# Dressing an acidic helical face: a nanobody against a DUF4440 protein

The target is a DUF4440 domain-containing protein from Mesorhizobium sp., a member of a family named for its unknown function. The binder is a nanobody of 116 residues, numbered here sequentially along the chain rather than by an antibody scheme.

Target sequence: MLKDDRVTEMLASWRDYFNQRLPDLLLDLYSTDATFFGTSKSGLHRGASEIRSYFPSTYEVSFREWDVIPVASDSLLVIGTYVFGKDQPGGRDQLPARFSFVLRMDGGRLRILHHHSSLEPDG

Starting nanobody sequence: QVQLVESGGGLVRTGGSLRLSCAASGSISSIALSKWYRQAPGLQREWIATIGRYLPDVYASSVEGRFTGSRENEETVYLYLNNLEPEDTAVYYCEVTFLSDLGSYWGQGTQVTVSS

Modelled complex:
Amino acid sequence: MLKDDRVTEMLASWRDYFNQRLPDLLLDLYSTDATFFGTSKSGLHRGASEIRSYFPSTYEVSFREWDVIPVASDSLLVIGTYVFGKDQPGGRDQLPARFSFVLRMDGGRLRILHHHSSLEPDG
Amino acid sequence: QVQLVESGGGLVRTGGSLRLSCAASGSISSIALSKWYRQAPGLQREWIATIGRYLPDVYASSVEGRFTGSRENEETVYLYLNNLEPEDTAVYYCEVTFLSDLGSYWGQGTQVTVSS
């Protein structure tokens, strides 16, 4: 299992901006040419405007575990799981999901080039 | 056991400066992010800054240009408060996330009081 401090910081920031409903800061983590398959809406979102329209969410996210896979000199693949949760009458909804981030160095920092999110299948 | 100690608050006149400190001890993990909040009496807690290692620091518009964060080392971060105004009077809190995991830890807060 490969650790990367930049990835840890990225995931912490993604969680924080998602949970604080700060979609403009969340979008700053993405490349301007990024693509996104979201958990709850069909279709591929391309570029800043379409990705921005996906957020904010009414859920909160918690990352569970992840691995970092170097894929090129300037790019990393991050694979893992997170859980989306939301309090509702009668209890808390929990939606376990899988994610992949392709991160690329851009302007001296890692940015999300692609984000794929899908629900964990029923076991 | 991780402990987080905030310090550097106090009483200062309008236009003055303070340096807040947020220091972690116990665990050997390094700080990934420090987030700063403040809460004035009767108001909701307000995010004011996020200080990272690899990502740009970000500030709320109410403090941008006056407050600056920095990392002293792997376990200590500072928030410099400049050109303070009475509206900056609040209890200031730091919340840190460590590189070893994504756990969040809070300090107890430090009082900043800005007199006219």
């Amino acid at each position: 299992m490969l650790k990367d401090d930049r990835v840890t910081e990225m995931l912490a920031s993604w969680r924080d901006y998602f949970n604080q409903r700060l979609p403009d800061l969340l979008l700053d983590l993405y490349s301007t040419d990024a693509t996104f398959f979201g958990t709850s809406k069909s279709g591929l979102h391309r570029g800043a405007s379409e990705i921005r329209s996906y957020f904010p969410s009414t859920y909160e996210v918690s990352f569970r575990e992840w691995d970092v896979i170097p894929v090129a000199s300037d790019s990393l693949l991050v694979i893992g799981t997170y859980v989306f949760g939301k309090d509702q009458p009668g209890g808390r909804d929990q939606l376990p999901a899988r994610f992949s981030f392709v991160l690329r160095m851009d302007g001296g920092r890692l940015r999300i080039l692609h984000h794929h999110s899908s629900l964990e299948p029923d076991g | 056991q991780v402990q987080l100690v905030e310090s550097g608050g106090g009483l200062v006149r309008t236009g003055g400066s303070l340096r807040l400190s947020c220091a972690a001890s116990g665990s050997i993990s390094s700080i990934a992010l420090s987030k700063w909040y403040r809460q004035a009496p009767g108001l909701q807690r307000e995010w004011i800054a996020t200080i990272g290692r690899y990502l740009p620091d970000v500030y709320a518009s109410s403090v941008e240009g006056r407050f600056t964060g920095s990392r002293e080392n792997e376990e200590t971060v500072y928030l410099y408060l400049n050109n303070l105004e009475p509206e900056d009077t609040a209890v200031y809190y730091c919340e840190v996330t460590f590189l070893s995991d994504l756990g969040s830890y809070w300090g107890q807060g430090t009082q900043v009081t800005v007199s006219s």

The site is mostly helical. Asp5, Glu9, Asp16 and Asp28 of the target give it a marked negative character, with Arg6 and Arg15 among them. Leu11, Ala12, Phe63 and Trp66 form a greasy patch, and Leu25 lies towards another edge.

In the starting model, the binder's Leu102 fills the greasy patch, Lys35 forms a salt bridge with target Asp16, and the CDR2 loop runs along target Glu9.

Every structure and every verdict below is computed, and no experiment stands behind any of them. Each variant is built on the current lead. One predicted to be better becomes the new lead and passes on its mutations; otherwise the lead stays as it was.

## 1. Arg53 to Phe

The Arg53 to Phe variant's affinity for the target is estimated to be lower than that of the current lead. Position 53 is in CDR2, where the binder's backbone hydrogen-bonds to target Glu9. Phe53 keeps that bond, so the listed contacts don't explain the drop. Losing a positive charge near an acidic site may contribute.

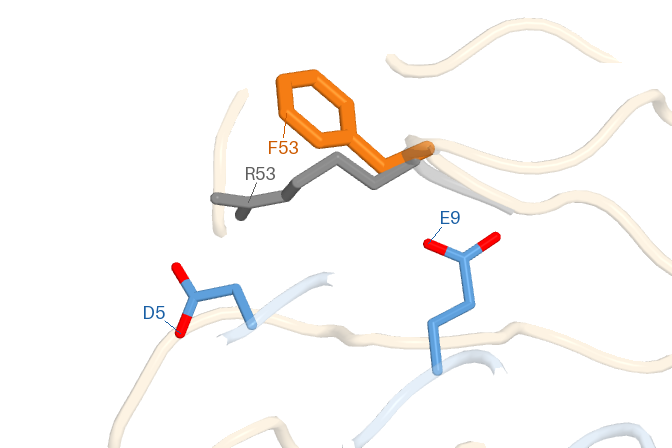
Arg53 to Phe in close-up, with the old side chain gray, the new one orange, and target residues Asp5 and Glu9 blue. Here and below, any dashes link polar atoms that lie close in one sampled model; the text follows the consensus of the predictions, so the two can differ.

## 2. Leu33 to Phe with Tyr54 to Arg

Introduced into the binder, Leu33 to Phe and Tyr54 to Arg together give a predicted affinity that is severely compromised. In the lead, Leu33 of CDR1 packs against target Glu9, Ala12 and Ser13, while Tyr54 of CDR2 covers Asp5, Arg6 and Glu9. The variant's pose is too uncertain to read new contacts from. Phe33 may be too bulky for its place, but the pair can't be separated.

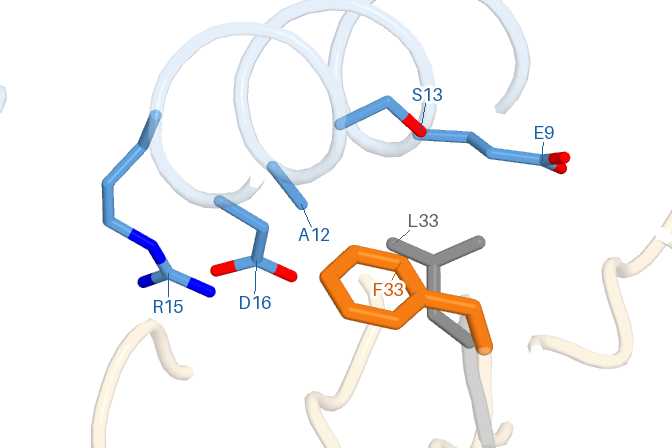
Leu33 to Phe, laid onto the earlier design's pose, near target residues Glu9, Ala12, Ser13, Arg15 and Asp16.

## 3. Gly103 to Asp

With Gly103 to Asp in the binder, the variant is likely on par with the current lead. This CDR3 position has no steady contact with the target, before or after. A side chain that meets nothing has little to gain or lose, which probably accounts for the result.

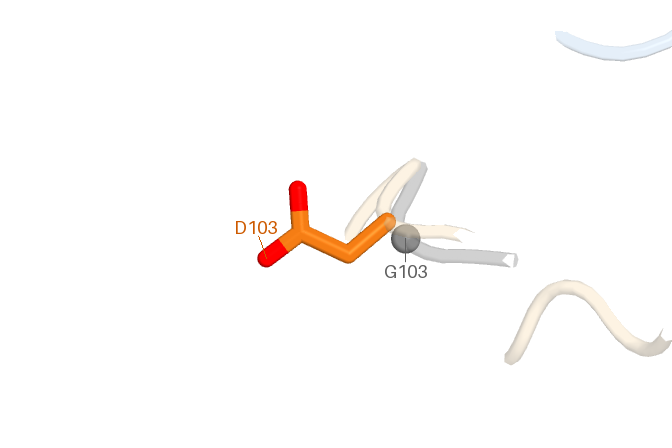
Gly103 to Asp, with no target residue close enough to be drawn.

## 4. Leu33 to Phe with Ser100 to Thr

The binder bearing Leu33 to Phe and Ser100 to Thr is predicted to stick to the target far worse than the current lead. Leu33 again gives up a place against target Glu9, Ala12 and Ser13. Ser100, in CDR3, has only a marginal contact with target Lys3, and its change to Thr is modest. The model again settles on no reliable pose. The larger Phe33 is a plausible culprit, though not an isolated one.

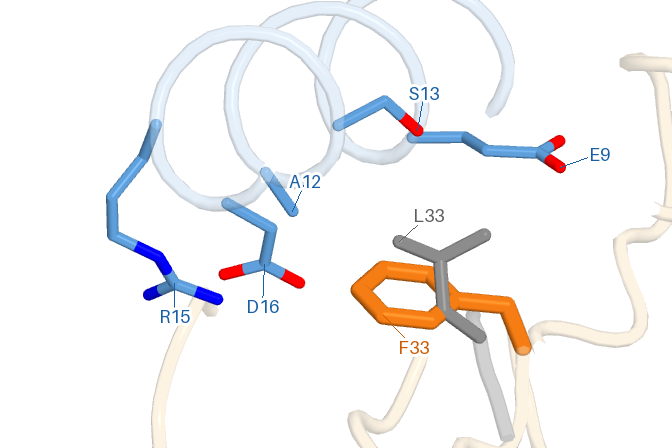
Leu33 to Phe near target residues Glu9, Ala12, Ser13, Arg15 and Asp16.

## 5. Ala32 to Arg with Leu102 to Phe

The affinity of the variant with Ala32 to Arg and Leu102 to Phe is estimated to be far lower than that of the current lead. Ala32, in CDR1, just reaches target Glu9. Leu102, in CDR3, packs on Leu11, Ala12, Phe63 and Trp66, and its backbone hydrogen-bonds to Arg15. No trustworthy pose emerges for the variant. Phe is greasy like Leu but larger, so fit may be the trouble at 102; Arg32's share is unknown.

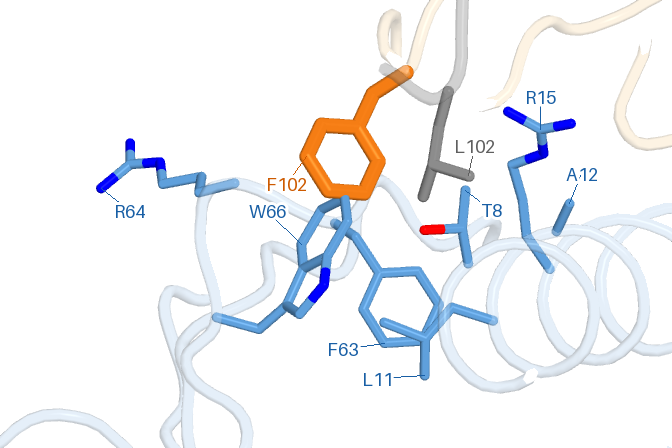
Leu102 to Phe, laid onto the earlier design's pose, near target residues Leu11, Ala12, Arg15, Phe63 and Trp66.

## 6. Leu33 to Phe, Thr50 to Asp, Val58 to Ile and Leu102 to Thr

Introduced into the binder together, Leu33 to Phe, Thr50 to Asp, Val58 to Ile and Leu102 to Thr give a predicted affinity that is badly compromised. Thr50 lies in CDR2 at the fringe of target Tyr17, and Val58, also in CDR2, packs on Leu25. The new pose is unreliable. Thr102 is smaller and more polar than Leu, a poor match for a greasy patch, but four simultaneous changes leave the blame shared.

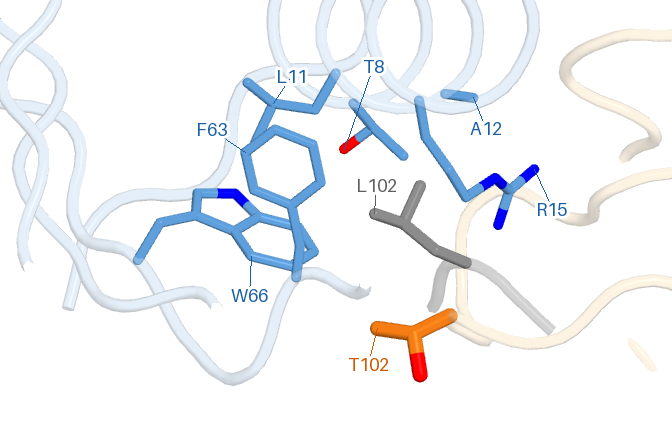
Leu102 to Thr, laid onto the earlier design's pose, near target residues Leu11, Ala12, Phe63 and Trp66.

## 7. Thr50 to Val with Arg53 to Lys

With Thr50 to Val and Arg53 to Lys, the variant is likely a better binder than the current lead. Both mutations carry forward. Yet the contacts hardly move: Val50 still only grazes target Tyr17, and Lys53 keeps the backbone hydrogen bond to Glu9. A nonpolar side chain may suit the edge of an aromatic ring, and Lys preserves the positive charge, but neither mutation can claim the gain.

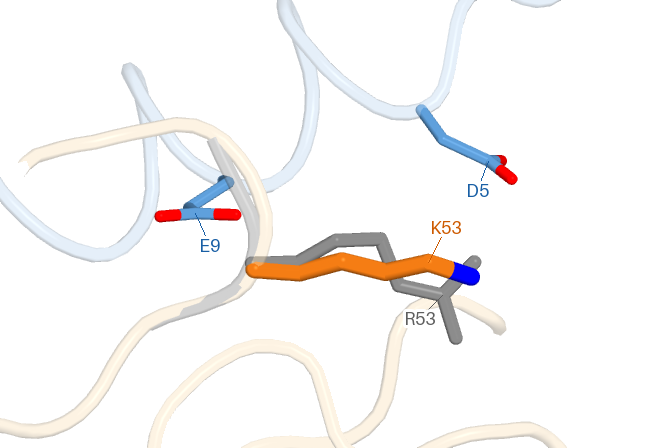
Arg53 to Lys near target residues Asp5 and Glu9.

## 8. Leu99 to Arg

The binder bearing Leu99 to Arg is predicted to stick to the target worse than the current lead. Leu99, in CDR3, packs on target Asp5 and Thr8. Arg99 still packs on Asp5, and its backbone hydrogen-bonds to Thr8. Leu55 gains contacts with Met10 and Leu29, while Leu33 loses Ser13. This tally doesn't explain the drop. Notably, Arg99 forms no salt bridge with Asp5 here.

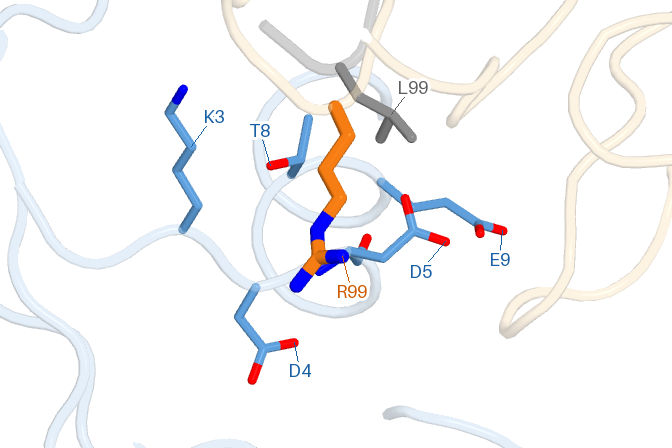
Leu99 to Arg near target residues Lys3, Asp4, Asp5, Thr8 and Glu9.

## 9. Leu102 to Ile

The Leu102 to Ile variant's affinity for the target is estimated to be close to that of the current lead. Ile102 still packs on target Leu11, Ala12 and Trp66, though no longer on Phe63, and keeps the backbone hydrogen bond to Arg15. Ile is as greasy as Leu and similar in size, which likely explains why the swap is tolerated.

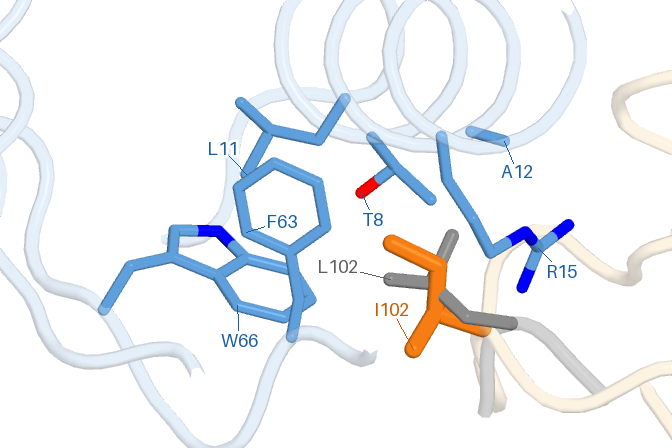
Leu102 to Ile near target residues Leu11, Ala12, Arg15, Phe63 and Trp66.

## 10. Leu99 to Ile with Leu102 to Lys

Introduced into the binder, Leu99 to Ile and Leu102 to Lys give a predicted affinity that is heavily compromised. The lead's Leu99 touches target Asp5 and Thr8, and its Leu102 sits against Ala12, Phe63 and Trp66. The variant has no dependable pose. Placing a charged Lys among greasy residues is the likelier problem, since Ile99 is a mild change, but the pair was only tried together.

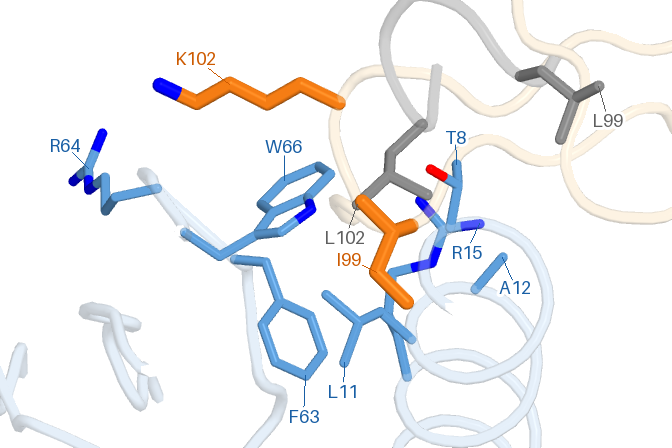
Leu99 to Ile and Leu102 to Lys, laid onto the earlier design's pose, near target residues Thr8, Ala12, Phe63 and Trp66.

## 11. Ala32 to Leu, Leu33 to Ser, Lys53 to Phe and Leu99 to Arg

With Ala32 to Leu, Leu33 to Ser, Lys53 to Phe and Leu99 to Arg, the variant is likely a better binder than the current lead, and all four mutations carry forward. Leu32 now packs on target Asp5, Thr8 and Glu9, while the smaller Ser33 keeps only Glu9. Phe53 retains its backbone hydrogen bond to Glu9. Arg99 now forms a salt bridge with Asp5, an opposite-charge pairing that plausibly helps. Lys35 and Val50 also pack on Tyr17. These gains come despite losing Thr97's hydrogen bond to Arg15, and no single mutation earns the credit.

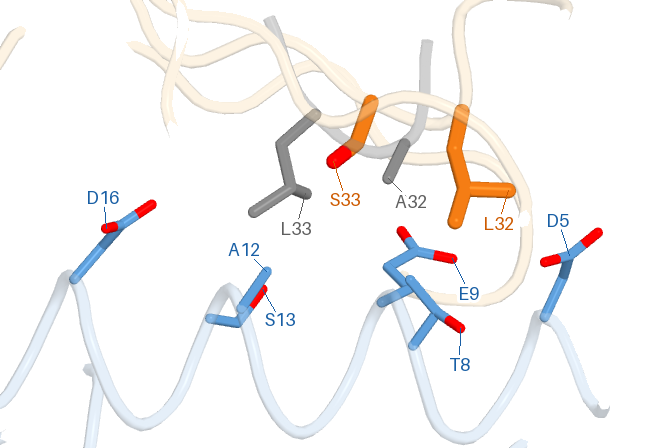
Ala32 to Leu and Leu33 to Ser near target residues Asp5, Thr8, Glu9, Ala12 and Ser13.

## 12. Arg99 to Leu with Ser100 to Gly

The binder bearing Arg99 to Leu and Ser100 to Gly is predicted to stick to the target far worse than the current lead. Leu99 still packs on target Asp5 but can't form the salt bridge. Gly100 loses both the packing on Lys3 and the backbone hydrogen bond to Asp5. The binder's Glu95 also drops its salt bridge with Arg15. Lost charge pairing probably matters, with the two mutations' shares unresolved.

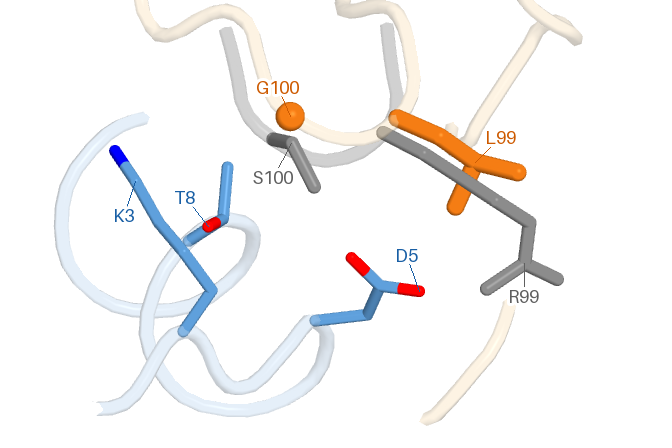
Arg99 to Leu and Ser100 to Gly near target residues Lys3, Asp5 and Thr8.

## 13. Val50 to Asp

The Val50 to Asp variant's affinity for the target is estimated to be far lower than that of the current lead. Val50 packs on target Tyr17. With Asp there, the model finds no pose it can trust. This mutation stands alone, so the predicted loss belongs to it; a negative charge is probably a poor replacement for a greasy side chain on this acidic surface.

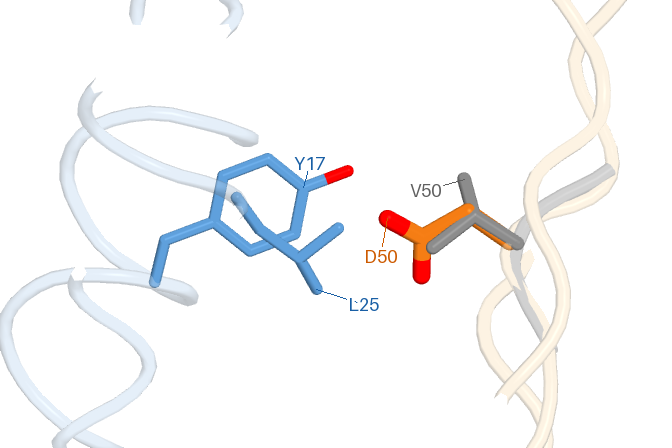
Val50 to Asp, laid onto the earlier design's pose, near target residues Tyr17 and Leu25.

## 14. Val50 to Tyr with Tyr54 to Asp

Introduced into the binder, Val50 to Tyr and Tyr54 to Asp give a predicted affinity that is greatly compromised. Tyr50 gains a hydrogen bond to target Glu9 but loses the packing on Tyr17. Asp54 keeps Arg6 and the backbone hydrogen bond to Glu9, yet no longer packs on Asp5. Asp54 would likely be repelled by the acidic surroundings, though Tyr50 may share the blame.

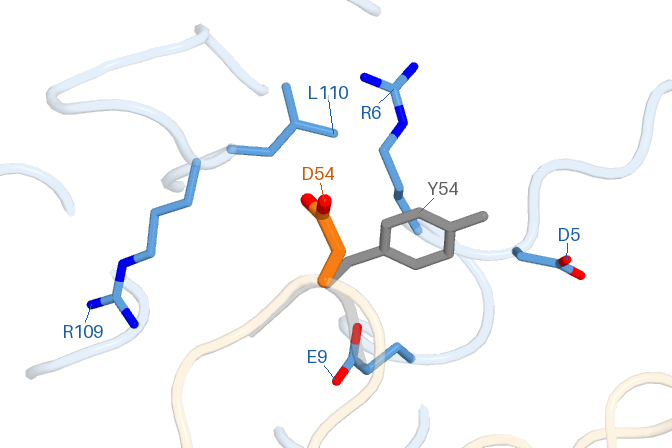
Tyr54 to Asp near target residues Asp5, Arg6, Glu9, Arg109 and Leu110.

## 15. Val58 to Lys

With Val58 to Lys in the binder, the variant is likely a better binder than the current lead, and Lys58 carries forward. Val58 packs on target Leu25. Lys58 keeps that contact and adds packing and a salt bridge with Asp28. Val50's packing on Tyr17 slips away, but the new opposite-charge pair is the probable source of the gain.

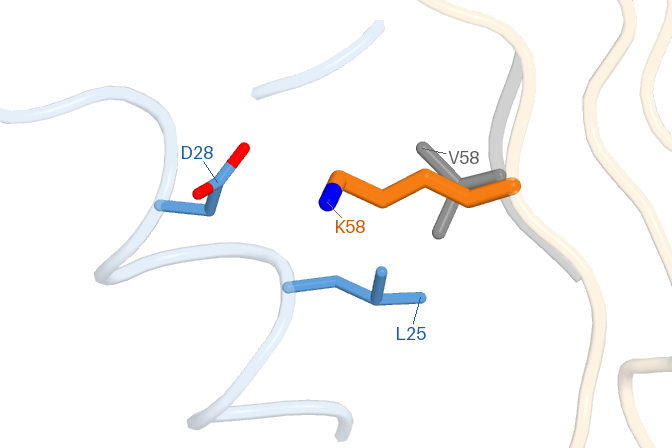
Val58 to Lys near target residues Leu25 and Asp28.

## 16. Gly52 to Ser, Tyr54 to Ser, Asp101 to Arg and Ser104 to Gly

The binder bearing Gly52 to Ser, Tyr54 to Ser, Asp101 to Arg and Ser104 to Gly is predicted to stick to the target far worse than the current lead. Ser52 and Ser54 each gain a hydrogen bond to target Glu9, but Ser54 no longer packs on Asp5. Backbone hydrogen bonds from Leu55 to Glu9 and Ser100 to Asp5 vanish. Arg101 and Gly104 add little. The small Ser54 probably can't replace Tyr's broad surface, though the four mutations are entangled.

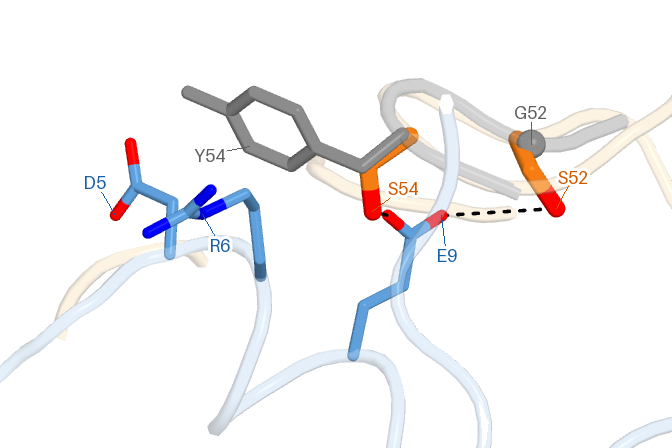
Gly52 to Ser and Tyr54 to Ser near target residues Asp5, Arg6 and Glu9.

## 17. Leu32 to Phe

The Leu32 to Phe variant's affinity for the target is estimated to be lower than that of the current lead. Phe32 packs on the same target residues, Asp5, Thr8 and Glu9. Elsewhere, Ser33 loses its packing on Glu9, Glu95 its salt bridge with Arg15, and Ser100 its backbone hydrogen bond to Asp5. The bulkier ring may disturb these neighbors.

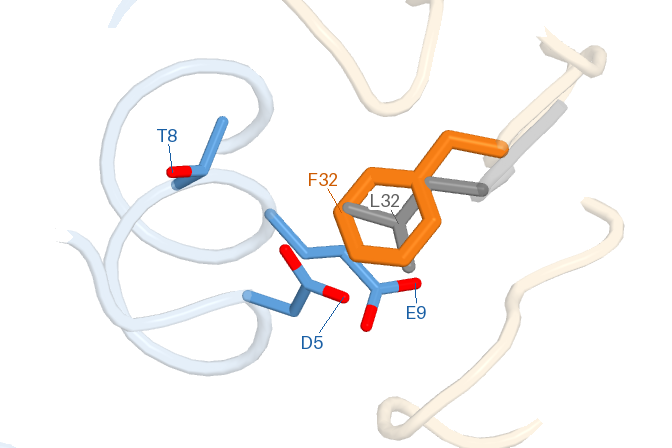
Leu32 to Phe near target residues Asp5, Thr8 and Glu9.

## 18. Ser33 to Asn with Leu102 to Asp

Introduced into the binder, Ser33 to Asn and Leu102 to Asp give a predicted affinity that is compromised. Asn33 adds a hydrogen bond to target Glu9. Asp102 keeps the backbone hydrogen bond to Arg15 but packs only on Trp66, losing Leu11, Ala12 and Phe63. A charged side chain suits that greasy patch poorly, which likely outweighs any help from Asn33.

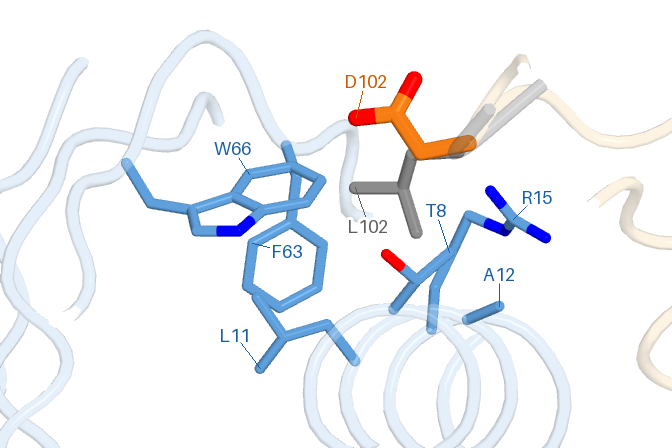
Leu102 to Asp near target residues Leu11, Ala12, Arg15, Phe63 and Trp66.

## 19. Leu32 to Phe, Phe53 to Gln, Gly103 to Asp and Ser104 to Val

With Leu32 to Phe, Phe53 to Gln, Gly103 to Asp and Ser104 to Val, the variant is likely a far poorer binder than the current lead. Phe32 and Gln53 keep their predecessors' target contacts, and Val104 gains packing on Arg15. Ser33's packing on Glu9 and Ser100's backbone hydrogen bond to Asp5 are lost. Phe32 is predicted to hurt alone, but the contacts don't show why this combination fares so much worse.

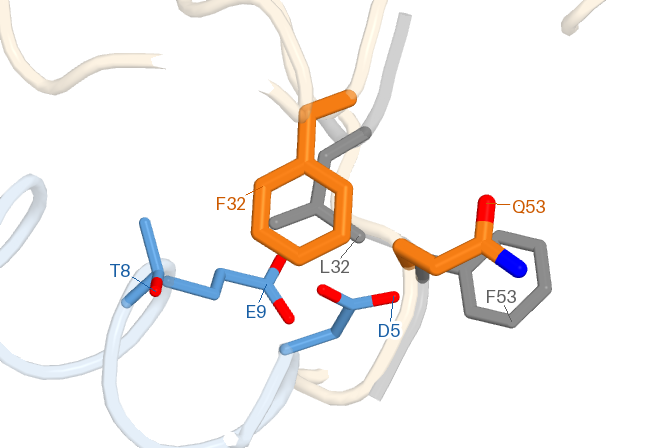
Leu32 to Phe and Phe53 to Gln near target residues Asp5, Thr8 and Glu9.

## The overall best

The best design is the lead set by Val58 to Lys. Relative to the start, it carries Ala32 to Leu, Leu33 to Ser, Thr50 to Val, Arg53 to Phe, Val58 to Lys and Leu99 to Arg. It is predicted to bind far better than the starting nanobody.

Final nanobody sequence: QVQLVESGGGLVRTGGSLRLSCAASGSISSILSSKWYRQAPGLQREWIAVIGFYLPDKYASSVEGRFTGSRENEETVYLYLNNLEPEDTAVYYCEVTFRSDLGSYWGQGTQVTVSS

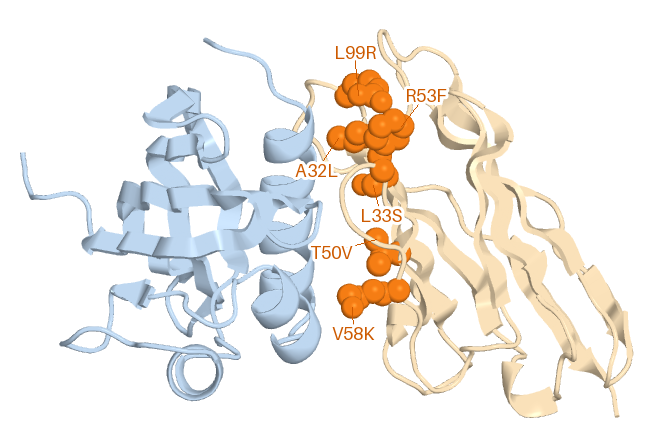
The whole final complex, with the target pale blue, the binder pale orange, and the side chains that differ from the start as orange spheres.

## What this target wants from a binder

The predictions favor positive charge opposite the target's acids. Lys58 reaching Asp28 is the clearest case, since it was tried alone. Lys35 pairs with Asp16 throughout the leads. Arg99 pairs with Asp5 in the best design, but Leu99 to Arg alone was predicted to hurt in an earlier lead, so its value seems to depend on its neighbors.

Position 102 needs a greasy side chain of about Leu's size: Ile is tolerated, while Phe, Thr, Lys and Asp all appear in losing combinations. Position 32 favors Leu over Phe. At 33, Ser belongs to the best design, and Phe occurs only in variants predicted to be far worse, always with company.

Position 50 does well with small, nonpolar Val, and Asp there is best avoided. Tyr54 looks worth keeping, as Arg, Asp and Ser all accompany large predicted losses, though never alone. Position 53 depends on context: Phe was predicted to hurt at first, yet it sits in the best design. Gly103, away from the target, leaves room for change.